The target was a carrier domain-containing protein from Burkholderiales.

Target sequence: MKSAILKAVEIDARSHEDILDWMTGYLAARLRTDSGSIDVNKQFIEYGLDSADAMRMVGDLEDYLGFELSPSLPYQYPTIDALAQALADLSANR

Starting minibinder sequence: SEKKLEKAAEKLLPQALYVIENLAGEPDSVLEKAAEKFLDKNPDVKEIFKSDAFDKLYFSVKKKLKELGASEEDISAFAIFNIVAYFVVMAEQ

Folding the sequences together gives this model.
Amino acid sequence: MKSAILKAVEIDARSHEDILDWMTGYLAARLRTDSGSIDVNKQFIEYGLDSADAMRMVGDLEDYLGFELSPSLPYQYPTIDALAQALADLSANR
Amino acid sequence: SEKKLEKAAEKLLPQALYVIENLAGEPDSVLEKAAEKFLDKNPDVKEIFKSDAFDKLYFSVKKKLKELGASEEDISAFAIFNIVAYFVVMAEQ
Repeated sequence: MKSAILKAVEIDARSHEDILDWMTGYLAARLRTDSGSIDVNKQFIEYGLDSADAMRMVGDLEDYLGFELSPSLPYQYPTIDALAQALADLSANR
Repeated sequence: SEKKLEKAAEKLLPQALYVIENLAGEPDSVLEKAAEKFLDKNPDVKEIFKSDAFDKLYFSVKKKLKELGASEEDISAFAIFNIVAYFVVMAEQ
């Protein structure tokens, strides 16, 4: 009971900034660069991410956020900043 | 409607299995042709792809695939097909 309640609270606490930091680190690791060099307003396609990369990222975001995500999201919100904001909104409305 | 969604899922599921078994890892151009063929044969599914029910259809079929034992890689192949099919529909708009 208590453990399940604590887990639910932790999942519900993801902010725009938290998601932005996570995604910046994720993309930096993919590109083998430092997080400070990531432009959060640059489109995913401009980093050379293909559909397979985008779907892998969606799956990893699902694990991080604790809920399922539409595969269309990185195409509707094609930058780290835009997608992080959309995900923060989805997280808050759960 | 819920009945339309269920019928569309019944049609999309066999297509998803076909994609997983035969088209995983193929270029987007191959997936586009498969999507065009499938959607032309299934206008009811195509209408859902044009609508705000696109995500619900995706999740319904994803759930059935997981129940059948689909791997994360299999699900990724279906997700890629679904996105390619979405762009095929949007290009016609």

All structures and binding effects here were computed rather than measured, and may be mistaken.

## Variant 1: D74->Q

The binder was altered by D74->Q, and its predicted grip on the target stayed about as it was. Neither side chain made a lasting target contact from this spot on binder helix 5, which probably explains why removing the charge mattered little. The starting design remained the parent.

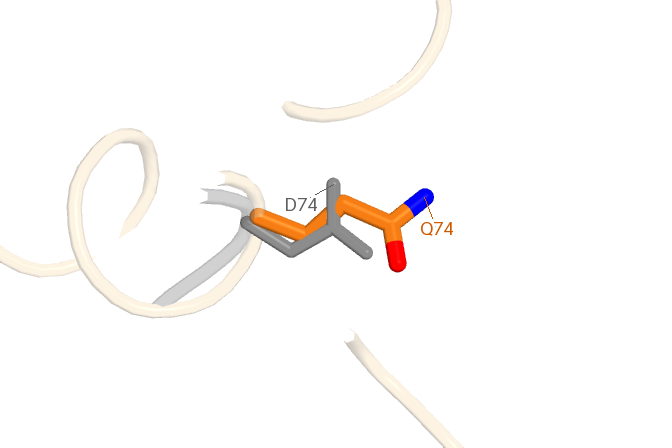
D74->Q is shown with the old side chain gray and the new one orange; target residues, blue in other close-ups, are too distant to appear. Dashes in these pictures mark polar contacts in a single prediction; some don't hold up in repeat predictions, and the text doesn't count them.

## Variant 2: D28->V + D55->I

D28->V + D55->I in the binder weakened predicted binding. In the parent, D28 on helix 2 only grazed target S51, while D55 on helix 4 hydrogen-bonded to target S70. The variant could not be placed reliably on the target. Isoleucine's side chain cannot form that bond, a plausible cause, but the two replacements were not tested separately.

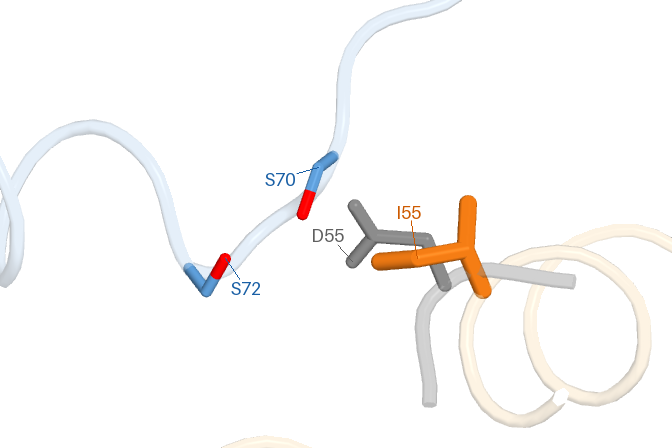
D55->I is shown with target S70 and S72.

## Variant 3: I80->V

The I80->V variant was predicted to leave the binder far better able to bind. On helix 5, both isoleucine and valine rested against target S51, A52 and M55. Valine is one carbon smaller and may have fitted more easily among this parent's side chains, though the unchanged contacts did not explain the gain. This variant became the parent.

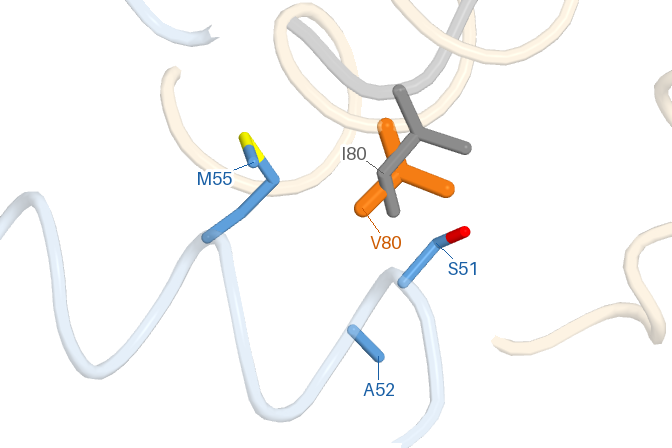
I80->V is shown with target S51, A52 and M55.

## Variant 4: A79->Y

When A79->Y was put into the binder, predicted affinity fell sharply. The alanine on helix 5 had pressed its methyl group against target M55, whereas the tyrosine variant had no dependable bound arrangement. There was probably no room for so large a ring.

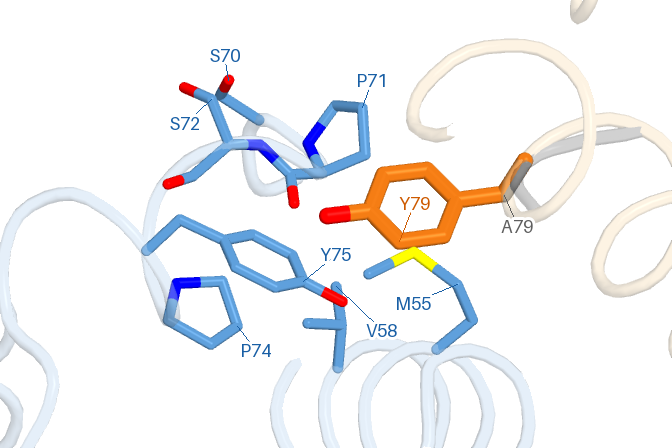
A79->Y is overlaid on the parent's pose, with target residues including M55, V58, P71 and Y75.

## Variant 5: D55->L

The binder with D55->L was a far weaker predicted hit than the parent. Leucine still touched target S70, but aspartate's hydrogen bond was gone. The two side chains are similar in shape, which suggests that the polar bond, more than the filled space, was what counted at this target loop.

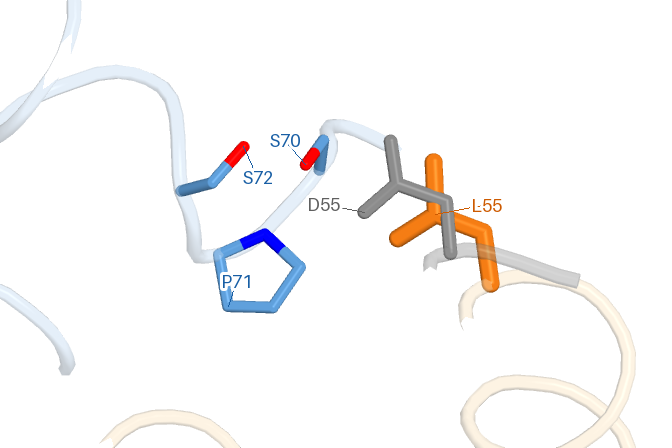
D55->L is shown with target S70, P71 and S72.

## Variant 6: I83->F

The binder was altered by I83->F, which greatly tightened its modelled grip. Isoleucine on helix 5 had lain against target M55, P71, S72 and Y75. Phenylalanine gave up S72, kept the others and reached target S51 and P74, its broad ring apparently suiting the nonpolar surface of methionine, prolines and tyrosine.

Elsewhere, binder D28 settled against target S51 and hydrogen-bonded to its backbone, while binder F54 met target P71. This variant, carrying V80 and F83, became the parent.

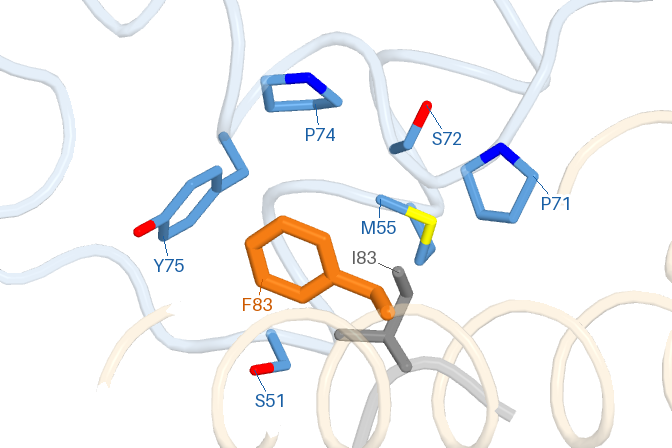
I83->F is shown with target S51, M55, P71, S72, P74 and Y75.

## Variant 7: Y86->T

Y86->T in binder helix 5 weakened computed binding. Tyrosine had leaned on target S72 and Y75, which the shorter threonine scarcely reached. Binder F83 picked up a contact with target A54, but this seemingly did not make up for the missing ring.

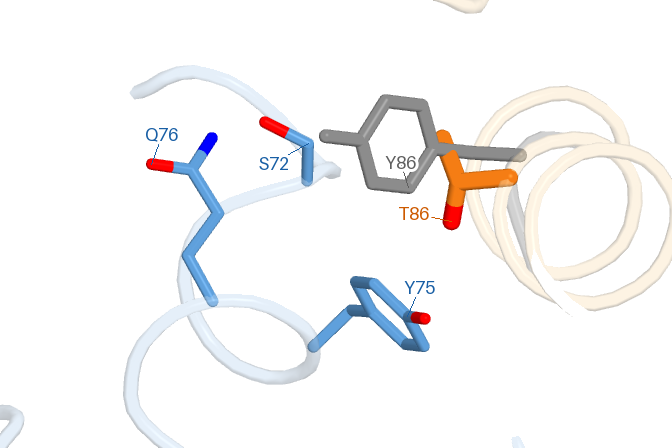
Y86->T is shown with target S72, Y75 and Q76.

## Variant 8: Y58->V

The Y58->V variant was expected to be far less able to bind. Both residues touched target P71 from binder helix 4, though binder D28 lost its packing against target S51. Aromatic rings stack well on proline, so valine may have kept the contact while covering it much less effectively.

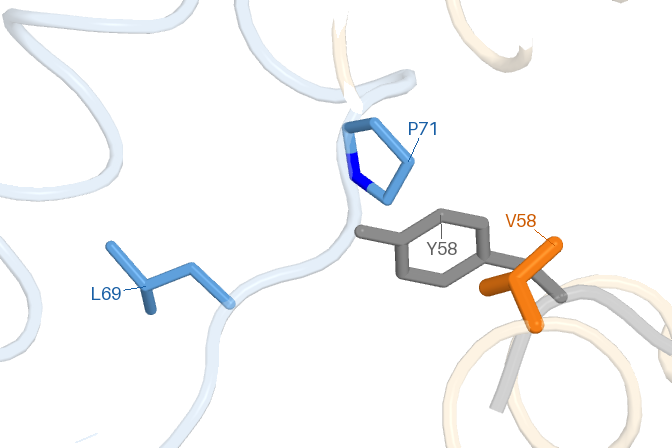
Y58->V is shown with target L69 and P71.

## Variant 9: F83->W

When F83->W went into the binder, predicted affinity dropped steeply. Tryptophan kept phenylalanine's partners and added a hydrogen bond to target S51, while binder D28 stopped packing against that serine. The larger ring may have crowded the site, a reminder that an extra hydrogen bond need not improve a design.

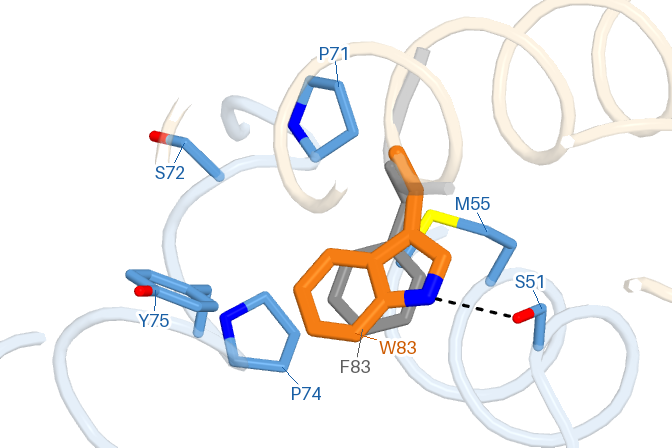
F83->W is shown with target S51, M55, P71, S72, P74 and Y75.

## Variant 10: A79->G

With A79->G, the binder was a much weaker computed hit than the parent. Alanine's contact with target M55 gave way to a faint brush with M55 and P71, and binder D28 again lost its packing on target S51. Glycine probably left a gap and may also have destabilized the helix. Together with the tyrosine result, this suggested a space sized for a methyl group.

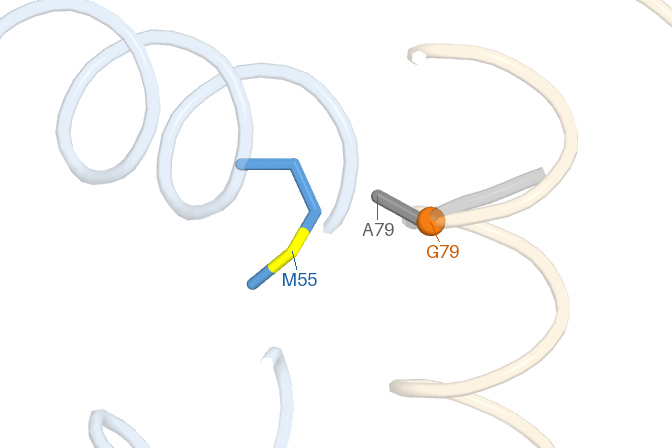
A79->G is shown with target M55.

## Variant 11: S76->F + F87->K

Binder helix 5 was altered by S76->F + F87->K, and the predicted grip tightened. Serine had made no steady target contact, whereas F76 lay against target A52, M55 and R56. K87 kept the old ring's contact with target Y75 and added a hydrogen bond to target S51.

Binder F83 also gained target A54. Against this, binder K62 lost its salt bridge to target E62, and binder D28 came near the similarly charged target D50. Either replacement, or both, could have supplied the net gain. Both joined V80 and F83 in the new parent.

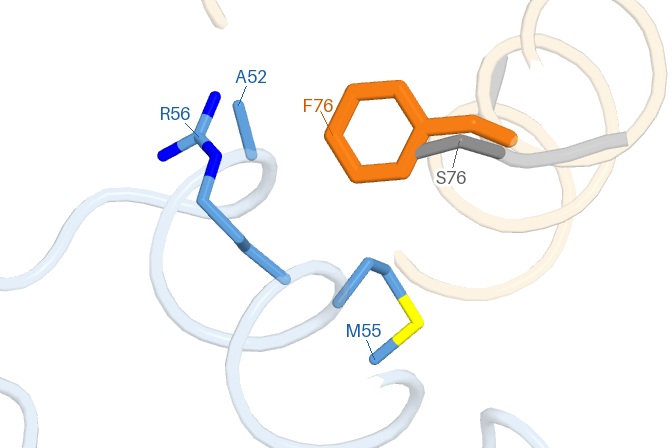
S76->F is shown with target A52, M55 and R56.

## Variant 12: K87->Q

K87->Q in the binder greatly weakened predicted binding. Glutamine stayed against target Y75 but lacked the hydrogen bond to target S51, and binder F83 lost target A54. Binder D28 was no longer close to target D50, yet that did not rescue the variant. Lysine's longer reach and charged tip probably mattered here.

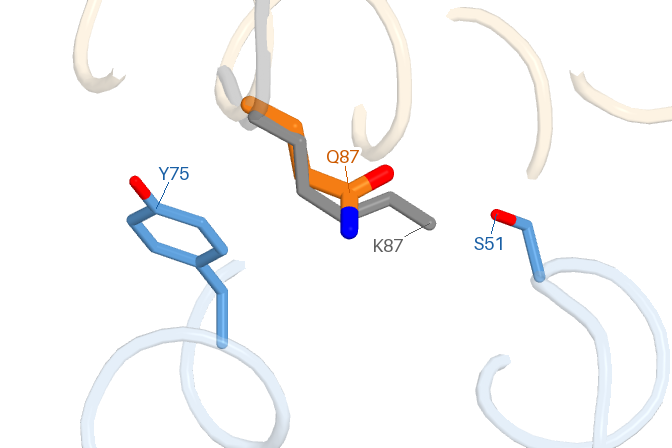
K87->Q is shown with target S51 and Y75.

## Variant 13: D55->Q

The D55->Q variant was predicted to leave the binder much less able to bind. Its position on the target was uncertain, so the fate of the bond to target S70 could not be read. Glutamine can form hydrogen bonds, so polarity alone seemed insufficient. A need for aspartate's short reach, its charge or both would fit the isoleucine and leucine variants too.

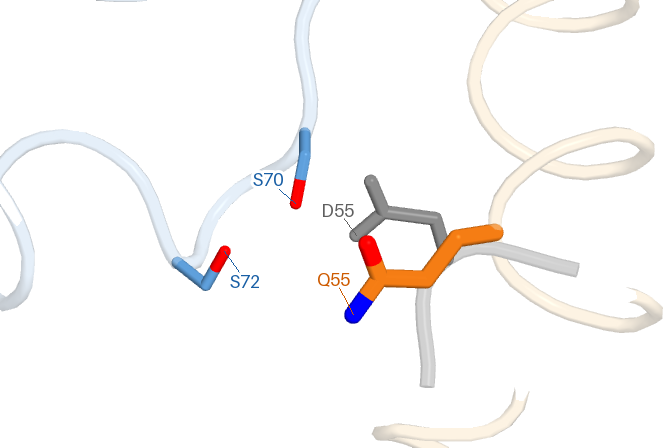
D55->Q is overlaid on the parent's pose, with target S70 and S72.

## Variant 14: V80->I

When V80->I was put into the binder, predicted affinity roughly held. Both residues contacted target S51, A52 and M55, and the close approach of binder D28 to target D50 disappeared. Valine's large earlier advantage thus seemed to depend on its surroundings, which had since changed at binder positions 76, 83 and 87. The parent kept V80.

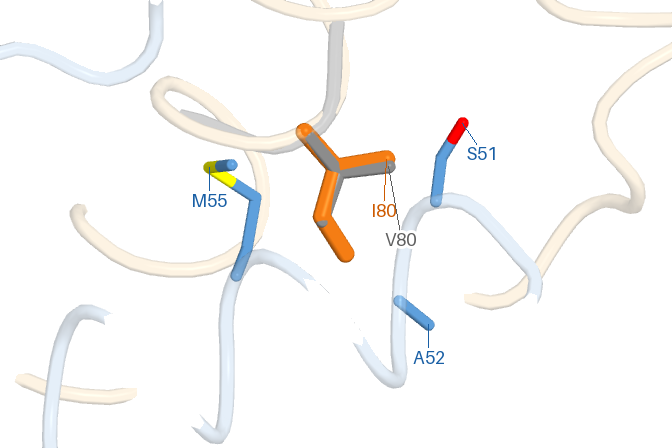
V80->I is shown with target S51, A52 and M55.

## Variant 15: F83->R

The binder with F83->R was a far weaker modelled hit than the parent. Of the broad target patch under phenylalanine, arginine retained only M55. Binder A79 lost target M55 and binder K87 lost its bond to target S51, although binder Y86 gained a hydrogen bond to target Q76. A flexible, charged side chain was probably ill suited to this largely nonpolar site.

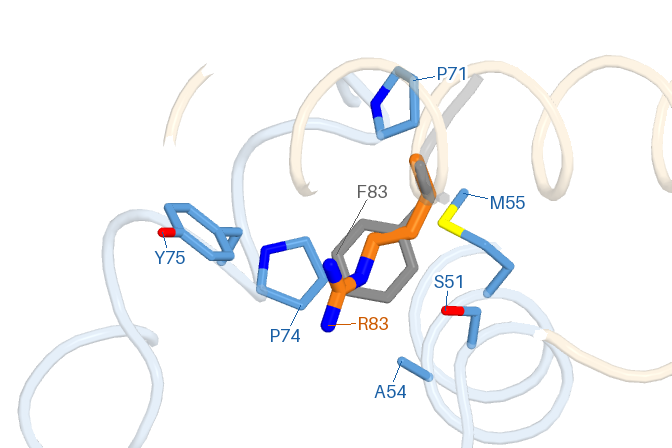
F83->R is shown with target S51, A54, M55, P71, P74 and Y75.

## Variant 16: F54->H + Y86->D

The binder was altered by F54->H + Y86->D, and its predicted grip loosened. F54 on helix 4 had rested on target P71 and S72, while histidine only skimmed target S72 and Q76. Y86 had covered target S72 and Y75, while aspartate hardly reached S72. Target P71 also lost binder F83 and met binder N82 instead. Reduced aromatic packing was a likely cause, though the cost could not be divided between the replacements.

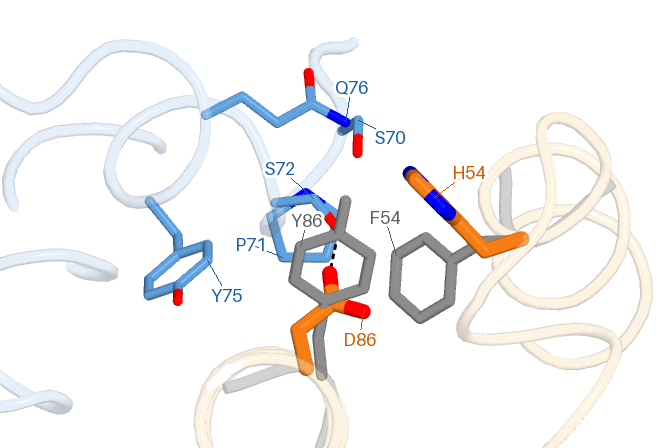
F54->H + Y86->D is shown with target S70, P71, S72, Y75 and Q76.

## The best design and what the target favored

Variant 11 was the best overall, with far stronger predicted binding than the start and a confidently modelled interface. It carried S76->F + I80->V + I83->F + F87->K.

Final sequence: SEKKLEKAAEKLLPQALYVIENLAGEPDSVLEKAAEKFLDKNPDVKEIFKSDAFDKLYFSVKKKLKELGASEEDIFAFAVFNFVAYKVVMAEQ

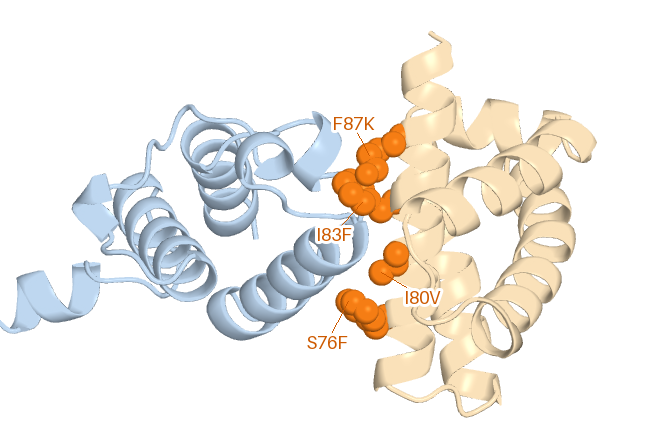
The final complex is shown with the target pale blue, the binder pale orange and the side chains that differ from the start as orange spheres.

On binder helix 5, the predictions favored closely fitted nonpolar side chains against the target surface around M55, P71 and Y75. That meant phenylalanine at 83, alanine at 79 and valine at 80, with isoleucine about as good at 80 in the final setting. They also favored tyrosine at 86 and lysine at 87, both beside target Y75, with the lysine bonding to target S51. Phenylalanine at 76 extended the contact to target R56, although its contribution was never isolated.

On binder helix 4, the predictions favored aspartate at 55 for target S70 and an aromatic ring at 58, and possibly at 54, for target P71. Binder F59 lay along the target loop from E68 to S70, and binder K62 and K66 formed salt bridges with target E68, but these positions were not varied.

The binder changes to avoid, by these predictions, were a bulky residue or glycine at 79, an oversized or charged side chain at 83, glutamine at 87, small residues in place of the rings at 58 and 86, and loss of the aspartate at 55.